# Designing a minibinder against a PspA/IM30 family protein

The target is a PspA/IM30 family protein from Chloroflexota, or possibly one domain of it. Its binding site lies across several helices, where leucines, isoleucines and alanines mix with charged and polar residues.

Target sequence: MALSQLAQAMATLRLGLAEIRHKENQLDDQINQFQTQLRRVPRQVVYGNTSLDASLAAMGEIEERLEDVLAKRRRLLEIKKTATQELEALELLKRVDETRSRLADLKTNGNSVGEDAQSEIKQLEDFIAANSRQAEQAITERFKERTEGQQAENNRP

The binder has 63 residues, with two helices and a closing loop facing the site.

Starting binder: GSRSRRRRERRRQRRIRAILARPAAPILRDVRRMIAAGSDPVRTFLLARAARAVLQMVEGLPD

Structure prediction before any mutation:
């Protein structure tokens, strides 16, 4: 049950991050297209193909559209950063769970093993302790910020 | 052509949004139950944050 939920969350985040990369590429292509258009406008004036007033208006319109795409890209990168951090946190949780399982196996067999096994047990215990505390601290800080908004939504009549 | 490619991309985007949105609600319901029951608080908190990040992706992906 809990393992299935963890795997489902990780798979969903990976799929979302792949879609974010797809959209990032589309926005980068649009940015390149607008930048190319801006480079071409002065040449069109020099060769007498367009009036100066029309060219300035066209450049203004292109610059406005470019600003819109750049704003979309910035928002997308913020979402990407958050999703990446959450996936990394779930990957760490999975590693801690796996380390706990290995530790349990070693302790079951530890009565018959020497100093090498005891050293591995201590290393695994230190890993679990350090990563669990780090995850709890980071999660608590961010959860308070997000939970206040979520709790308000959940408490509405 | 260009029109056909645009229609195909819109259908793809709708499918992806639907796939992303489907697991968020069940995960959040399970998280709320786990919070009420006092279950493993670190795991519960991580799953809640992951579900919120999924919803942010669904809402924030540009058309």
């Amino acid at each position: 049950m809990a393992l299935s939920q963890l795997a489902q969350a990780m798979a969903t985040l990976r799929l979302g991050l792949a879609e974010i990369r797809h959209k990032e590429n589309q926005l980068d292509d649009q940015i390149n297209q607008f930048q190319t258009q801006l480079r071409r406008v002065p040449r069109q004036v020099v060769y007498g193909n367009t009036s100066l007033d029309a060219s300035l208006a066209a450049m203004g319109e292109i610059e406005e559209r470019l600003e819109d795409v750049l704003a979309k890209r910035r928002r997308l990168l913020e979402i990407k950063k958050t999703a990446t951090q959450e996936l990394e946190a779930l990957e760490l949780l999975k590693r801690v769970d796996e380390t706990r399982s290995r530790l349990a196996d070693l302790k079951t067999n530890g009565n018959s093993v020497g100093e090498d096994a005891q050293s591995e047990i201590k290393q695994l215990e230190d890993f679990i302790a350090a990563n669990s505390r780090q995850a709890e601290q980071a999660i608590t800080e961010r959860f308070k910020e997000r939970t206040e908004g979520q709790q308000a939504e959940n408490n509405r009549p | 052509g260009s029109r056909s490619r645009r229609r195909r991309e819109r259908r793809r985007q709708r499918r992806i949004r639907a796939i992303l949105a489907r697991p968020a609600a069940p995960i959040l319901r399970d998280v709320r139950r786990m919070i009420a029951a006092g279950s493993d608080p670190v795991r519960t908190f991580l799953l809640a944050r992951a579900a919120r990040a999924v919803l942010q992706m669904v809402e924030g992906l540009p058309d």

All structures and outcomes here are computed predictions, and none has been confirmed by experiment. Each variant is made from, and compared with, the best design so far, called the template. Target residues are labelled as such, and all others belong to the binder.

## 1. R12→I + L20→S

Q: In helix 1, R12 forms a salt bridge with target E19 and a hydrogen bond with target H22, while L20 rests against target L15 and G16. Is R12→I + L20→S likely to gain or lose affinity?

A: It is likely to lose a great deal, and the starting design remains the template. The variant cannot be placed reliably, so its contacts are unknown. Putting polar serine on a nonpolar patch is a plausible cause, though the substitutions are not separated.

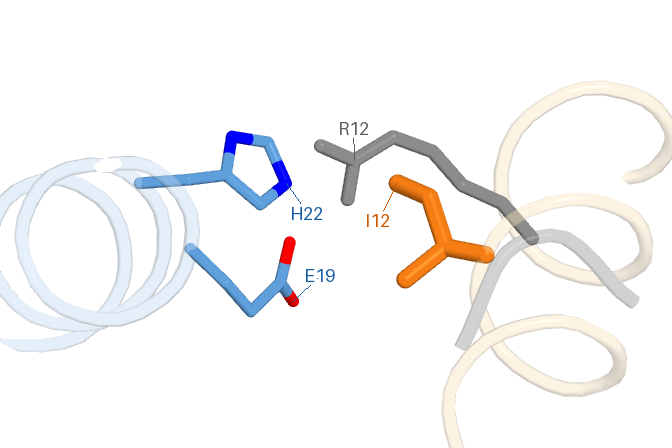
R12→I beside target E19 and H22, with the variant overlaid on the earlier pose, the old side chain gray, the new one orange and target residues blue. The close-ups each come from a single predicted structure, whose polar contacts are dashed; some don't hold up in repeat predictions, and the text doesn't count them.

## 2. E9→Q + R32→Q

Q: In helix 1, E9 hydrogen-bonds to target Q26 but lies near the like charge of target E19, and R32 has no lasting contact. Will E9→Q + R32→Q let the binder engage the target more strongly?

A: No, less strongly, according to the prediction, so the template stays. Q9 only grazes target Q26, Q32 stays unengaged, and P62 gains contact with target K72. The lost hydrogen bond may outweigh any relief from repulsion, although R32→Q could also contribute.

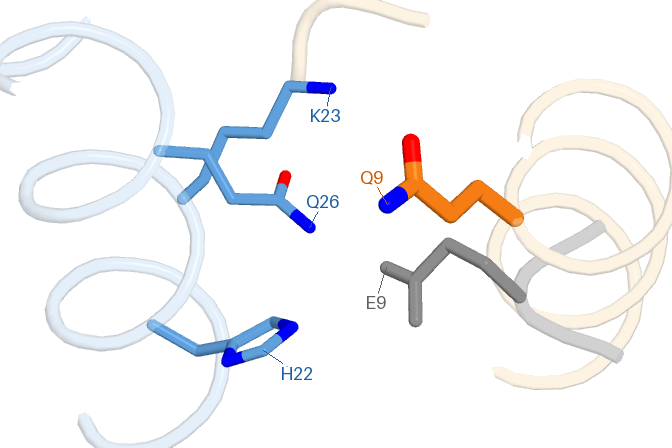
E9→Q with target H22, K23 and Q26.

## 3. R43→K + R49→K

Q: In helix 2, R43 touches target A2 and L93 and pairs with target D97, while R49 forms a salt bridge with target E86. Does R43→K + R49→K weaken or strengthen the association?

A: It strengthens the predicted association and becomes the template. K43 keeps only target L93, and K49 preserves its salt bridge. V42 gains target I128, N131 and S132, F45 leaves target I139, and R52 is no longer near the like charge of target R146. The helix may settle more comfortably, but neither lysine can be credited alone.

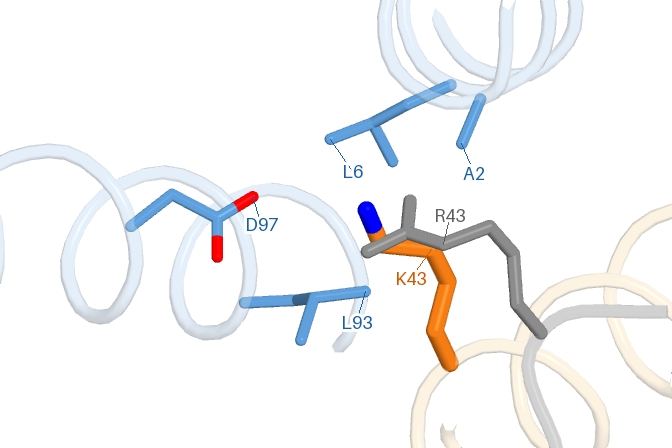
R43→K with target A2, L6, L93 and D97.

## 4. K43→L + A53→D

Q: K43 lies against target L93, and A53, further along helix 2, against target E86. Assess whether K43→L + A53→D is likely to gain or lose affinity.

A: It is likely to lose affinity heavily and is discarded. No dependable bound arrangement emerges. Aspartate would bring a negative charge right up to target E86, so repulsion is a reasonable inference, though the leucine may share the blame.

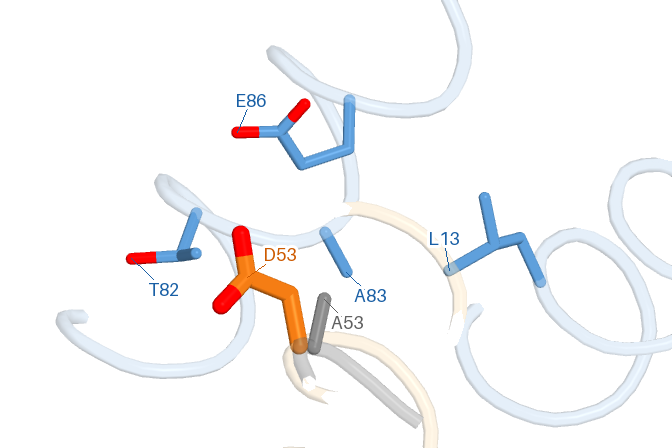
A53→D, overlaid on the earlier pose, with target L13, T82, A83 and E86.

## 5. P23→G

Q: P23 sits within helix 1, touching target Q8 and T12. Will P23→G let the binder engage the target more strongly?

A: Yes, the modelled engagement is stronger, and G23 is carried forward. Glycine only brushes target T12, but K43 gains a hydrogen bond to target Q5, and F45 trades target Q134 for target I139. V42 releases target N131 and S132. Proline constrains the backbone, so removing it may let both helices adjust their fit.

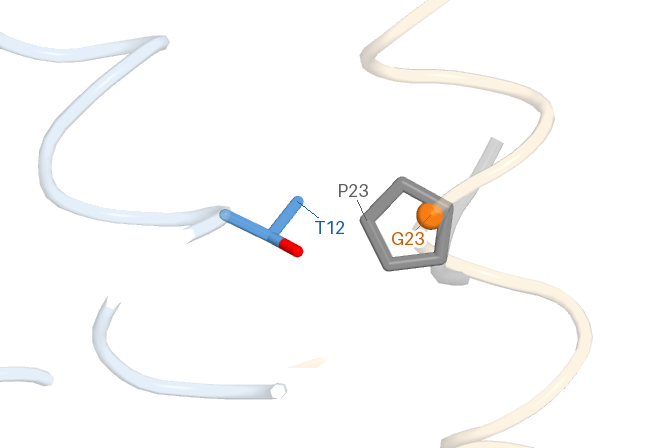
P23→G near target T12, with the old binder overlaid on the new pose.

## 6. R12→S + L46→V

Q: R12 bonds with target E19 and H22, and L46 in helix 2 meets target A89 and L93. Does R12→S + L46→V weaken or strengthen the association?

A: It does neither in the prediction, so the template stands. S12 has no stable partner, while V46 keeps leucine's neighbours and adds target L90. K43 loses its hydrogen bond to target Q5, L47 loses contact there too, and E9 is no longer close to target E19. Either gains offset losses or the R12 bonds contribute little.

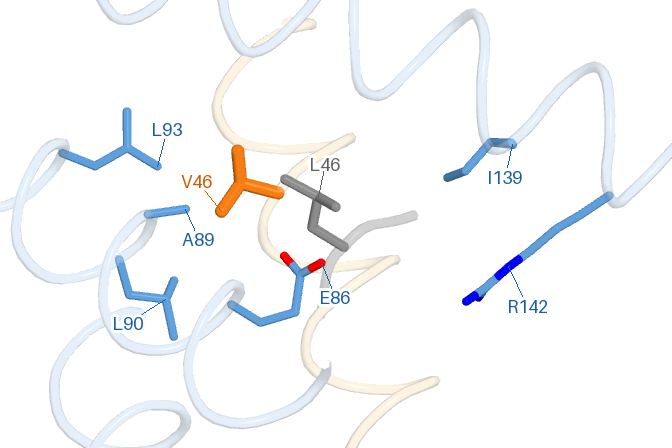
L46→V amid target E86, A89, L90, L93, I139 and R142.

## 7. A50→Y

Q: A50 in helix 2 lightly touches target A9, L13, E86 and L90. Is A50→Y likely to gain or lose affinity?

A: It is likely to lose much of it, so alanine stays. The variant has no trustworthy placement. Those light contacts probably mark the walls of a tight space that cannot hold a tyrosine ring.

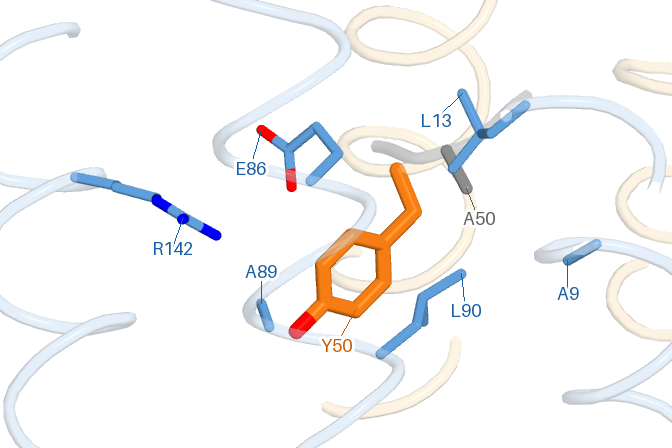
A50→Y, overlaid on the earlier pose, among target A9, L13, E86 and L90.

## 8. E9→Q + L47→M

Q: E9 now hydrogen-bonds to target H22 and Q26, and L47 in helix 2 contacts target Q5 and L6. Will E9→Q + L47→M let the binder engage the target more strongly?

A: No, it is predicted to engage far less strongly and is dropped. M47 adds target A9, but Q9 merely skims target Q26. The hydrogen bonds from R12 to target H22 and from K43 to target Q5 disappear, and L46 leaves target A89. This second setback involving Q9 suggests that glutamate is useful, although neither variant isolates it.

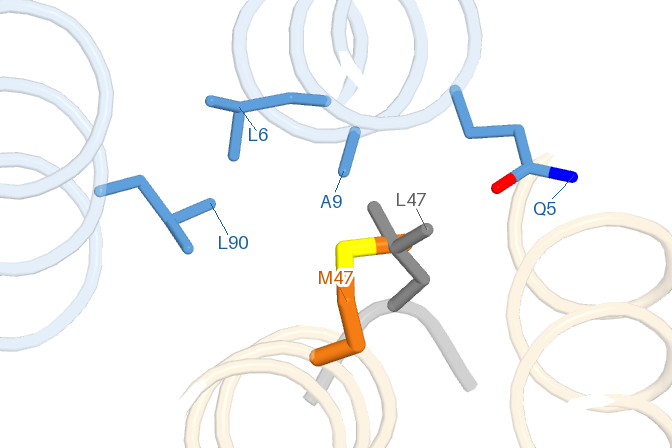
L47→M with target Q5, L6, A9 and L90.

## 9. K43→R + F45→I

Q: K43 hydrogen-bonds to target Q5 and touches target L6 and L93, while nearby F45 leans on target I139. Does K43→R + F45→I weaken or strengthen the association?

A: It is expected to do neither, and the template is unchanged. R43 keeps target L93 and regains the salt bridge to target D97, but approaches the positive target R100. I45 hardly reaches target I139, L46 loses target A89, and L47 loses target L6. The salt bridge may balance the repulsion and looser packing.

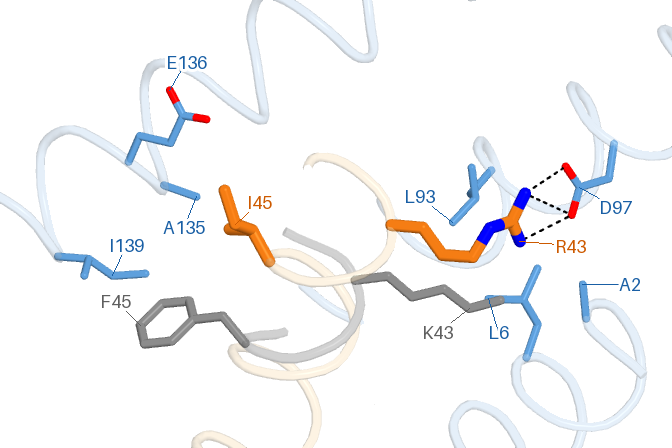
K43→R + F45→I with target A2, L6, L93, D97 and I139.

## 10. E9→D + M57→R

Q: E9 bonds with target H22 and Q26, while M57 in helix 2 nestles among target L13, G16, I20, I79 and A83. Assess whether E9→D + M57→R is likely to gain or lose affinity.

A: A large loss is likely, and the template is kept. No reliable complex is predicted. Burying arginine's charge in a nonpolar pocket is the likelier problem, though the shorter aspartate may also miss its partners.

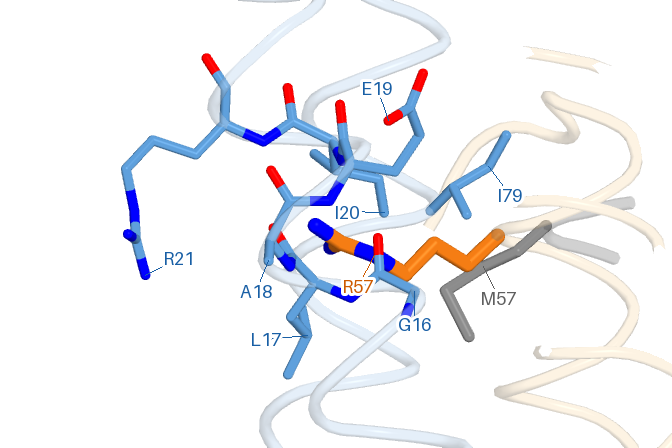
M57→R near target G16, L17, E19, I20 and I79.

## 11. Q13→S + P26→R

Q: In helix 1, Q13 hydrogen-bonds to target K23, and P26 scarcely meets target Q8. Will Q13→S + P26→R let the binder engage the target more strongly?

A: Yes, more strongly in the prediction, and both substitutions enter the template. S13 keeps the hydrogen bond with a shorter side chain, and R26 settles against target Q8. The fuller contact and the removal of another helical proline may help, but serine's share is unresolved.

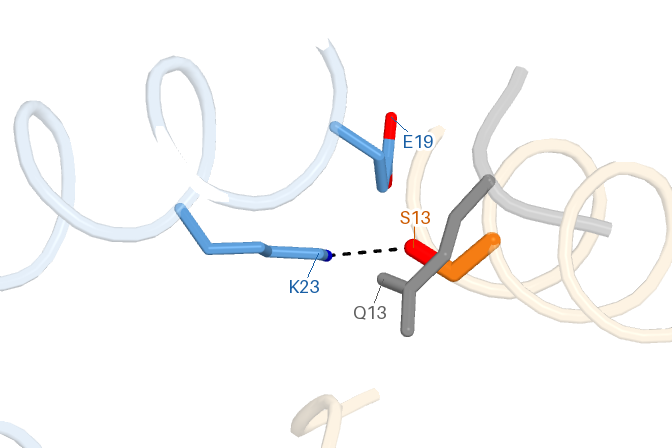
Q13→S with target E19 and K23.

## 12. R32→M

Q: R32 in helix 1 has no persistent contact with the target. Does R32→M weaken or strengthen the association?

A: It does neither, as modelled, so R32 stays. Methionine also finds no regular partner, which suggests that this position lies outside the working interface.

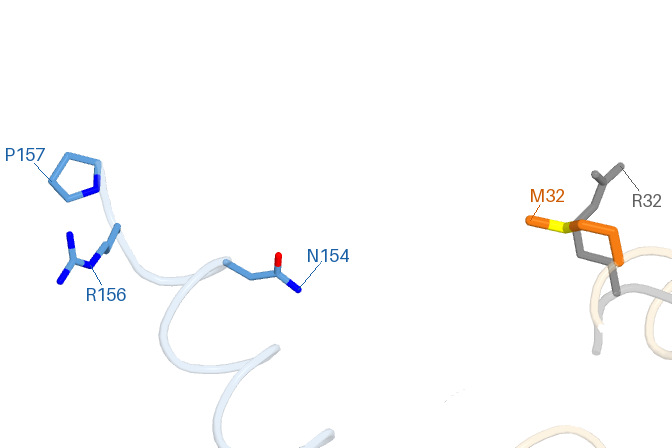
R32→M with target N154, R156 and P157.

## 13. I19→V + M57→H

Q: I19 in helix 1 touches target L15, and M57 fills the pocket around target L13, I20 and I79. Is I19→V + M57→H likely to gain or lose affinity?

A: It is likely to lose affinity sharply and is set aside. Its position on the target is uncertain. Valine trims only one carbon, so suspicion falls mainly on histidine, a rigid, polar ring replacing a flexible, nonpolar chain.

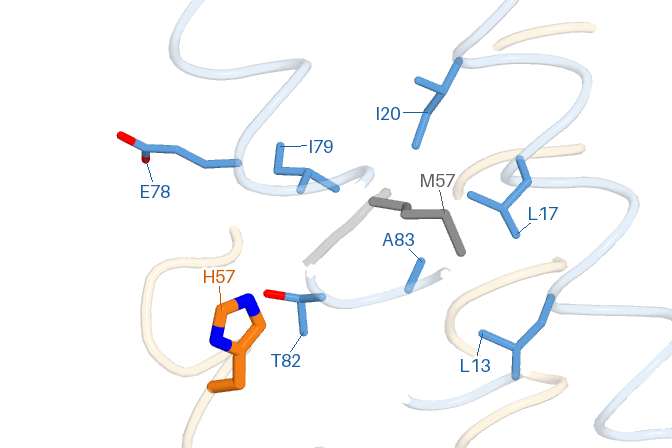
M57→H, overlaid on the earlier pose, among target L13, L17, I20, I79 and A83.

## 14. R12→K + K49→R

Q: R12 pairs with target E19 and touches target H22, while K49 pairs with target E86 and touches target R142. Will R12→K + K49→R let the binder engage the target more strongly?

A: No, it is expected to engage about as strongly, and the template holds. K12 disengages, and R49 keeps the salt bridge but loses target R142. S13 gains a hydrogen bond to target E19, while E9 loses both its repulsion with that residue and its bonds to target K23 and Q26. These polar contacts appear able to rearrange at little cost.

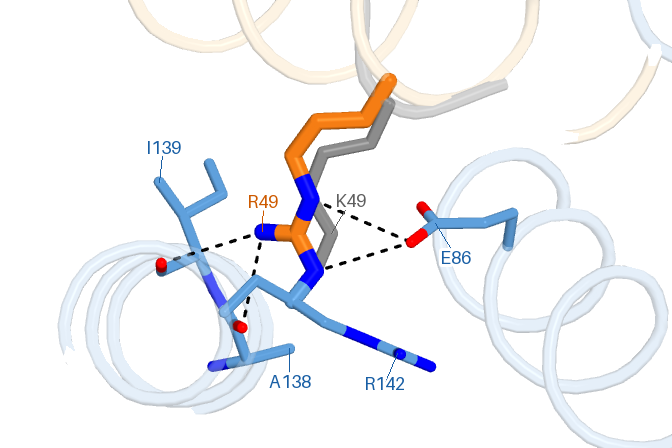
K49→R with target E86, A138, I139 and R142.

## 15. I19→L

Q: I19 rests on target L15. Does I19→L weaken or strengthen the association?

A: Neither, since the computed association is about the same, and I19 is retained. Leucine makes the same contact, so this spot probably accepts a nonpolar side chain with either branching pattern.

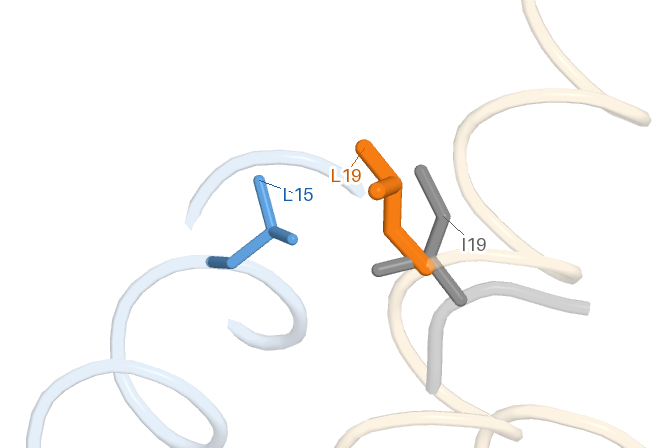
I19→L beside target L15.

## 16. I16→K + K49→R

Q: I16 in helix 1 lies against target E19, and K49 contacts target E86 and R142. Assess whether I16→K + K49→R is likely to gain or lose affinity.

A: Likely neither; predicted affinity holds, and the template stays. K16 touches target E19 without forming a salt bridge, and R49 still pairs with target E86. I19 loses target L15, and L20 loses target T12. Lysine's hydrocarbon stem may stand in for isoleucine.

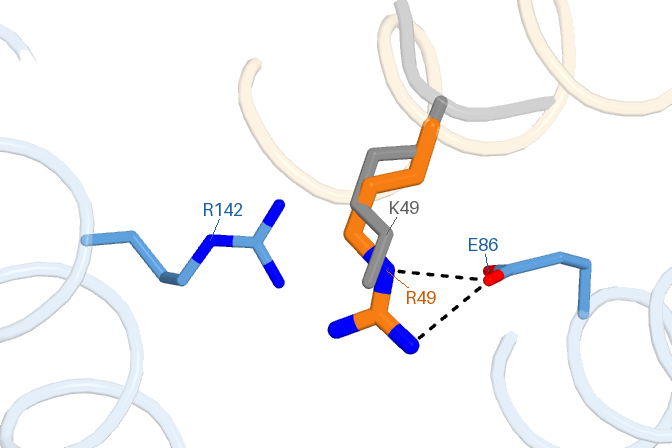
K49→R with target E86 and R142.

## 17. P41→V + M57→R

Q: P41 in helix 2 makes no lasting contact, whereas M57 is surrounded by target L13, G16, I20, I79 and A83. Will P41→V + M57→R let the binder engage the target more strongly?

A: No, far less strongly by prediction, so it is not kept. No convincing placement emerges. Every variant replacing M57 fares much worse despite different accompanying substitutions, which suggests that the pocket rejects charged or polar groups.

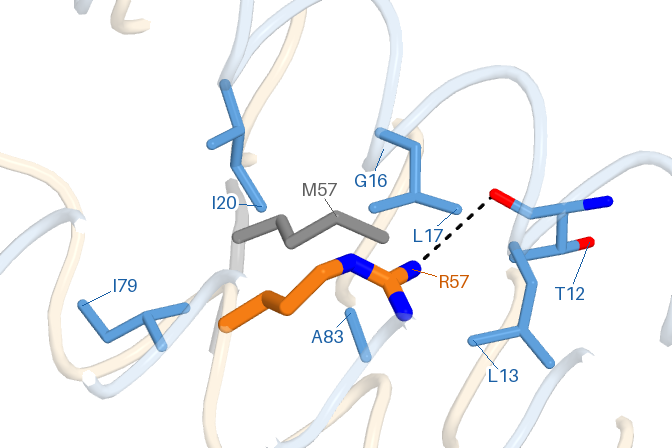
M57→R among target L13, G16, I20, I79 and A83.

## What this target wants from a binder

The best design is variant 11, which carries Q13→S + P23→G + P26→R + R43→K + R49→K. Its interface is modelled with confidence, and its predicted binding is far better than that of the start.

Final binder: GSRSRRRRERRRSRRIRAILARGAARILRDVRRMIAAGSDPVKTFLLAKAARAVLQMVEGLPD

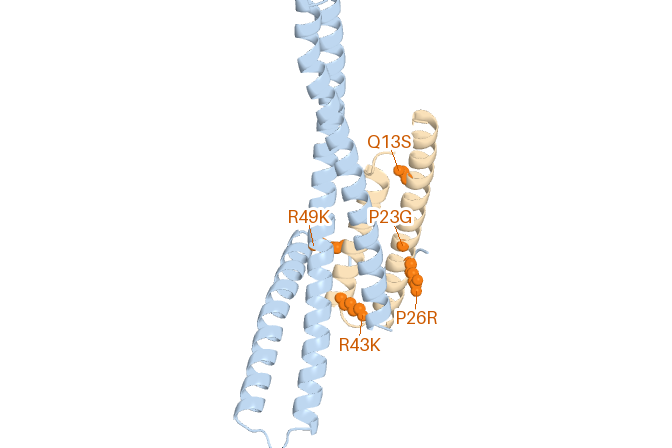
The final complex, with the target pale blue, the binder pale orange and side chains that differ from the start as orange spheres.

The predictions favor a nonpolar centre, with M57 in the pocket lined by target L13, I20 and I79, L20 over target L15 and G16, and V54, never varied, against target T12 and L13. They favor small residues at binder positions 50 and 53, where alanine serves. Positions 19 and 46 appear to tolerate similar aliphatic side chains.

Around that centre, they favor lysine or arginine at 49 to pair with target E86, and probably glutamate at 9 near target H22, K23 and Q26. K43 suits target Q5 and L93, though arginine appears workable, and positions 12 and 16 seem forgiving. In helix 1, glycine is preferred to proline at 23, and S13 with R26 is preferred to the original pair.

The changes they disfavor are bulk at 50 and, judging from paired substitutions, a charged or polar residue at 57, an acid at 53 and a small polar residue at 20.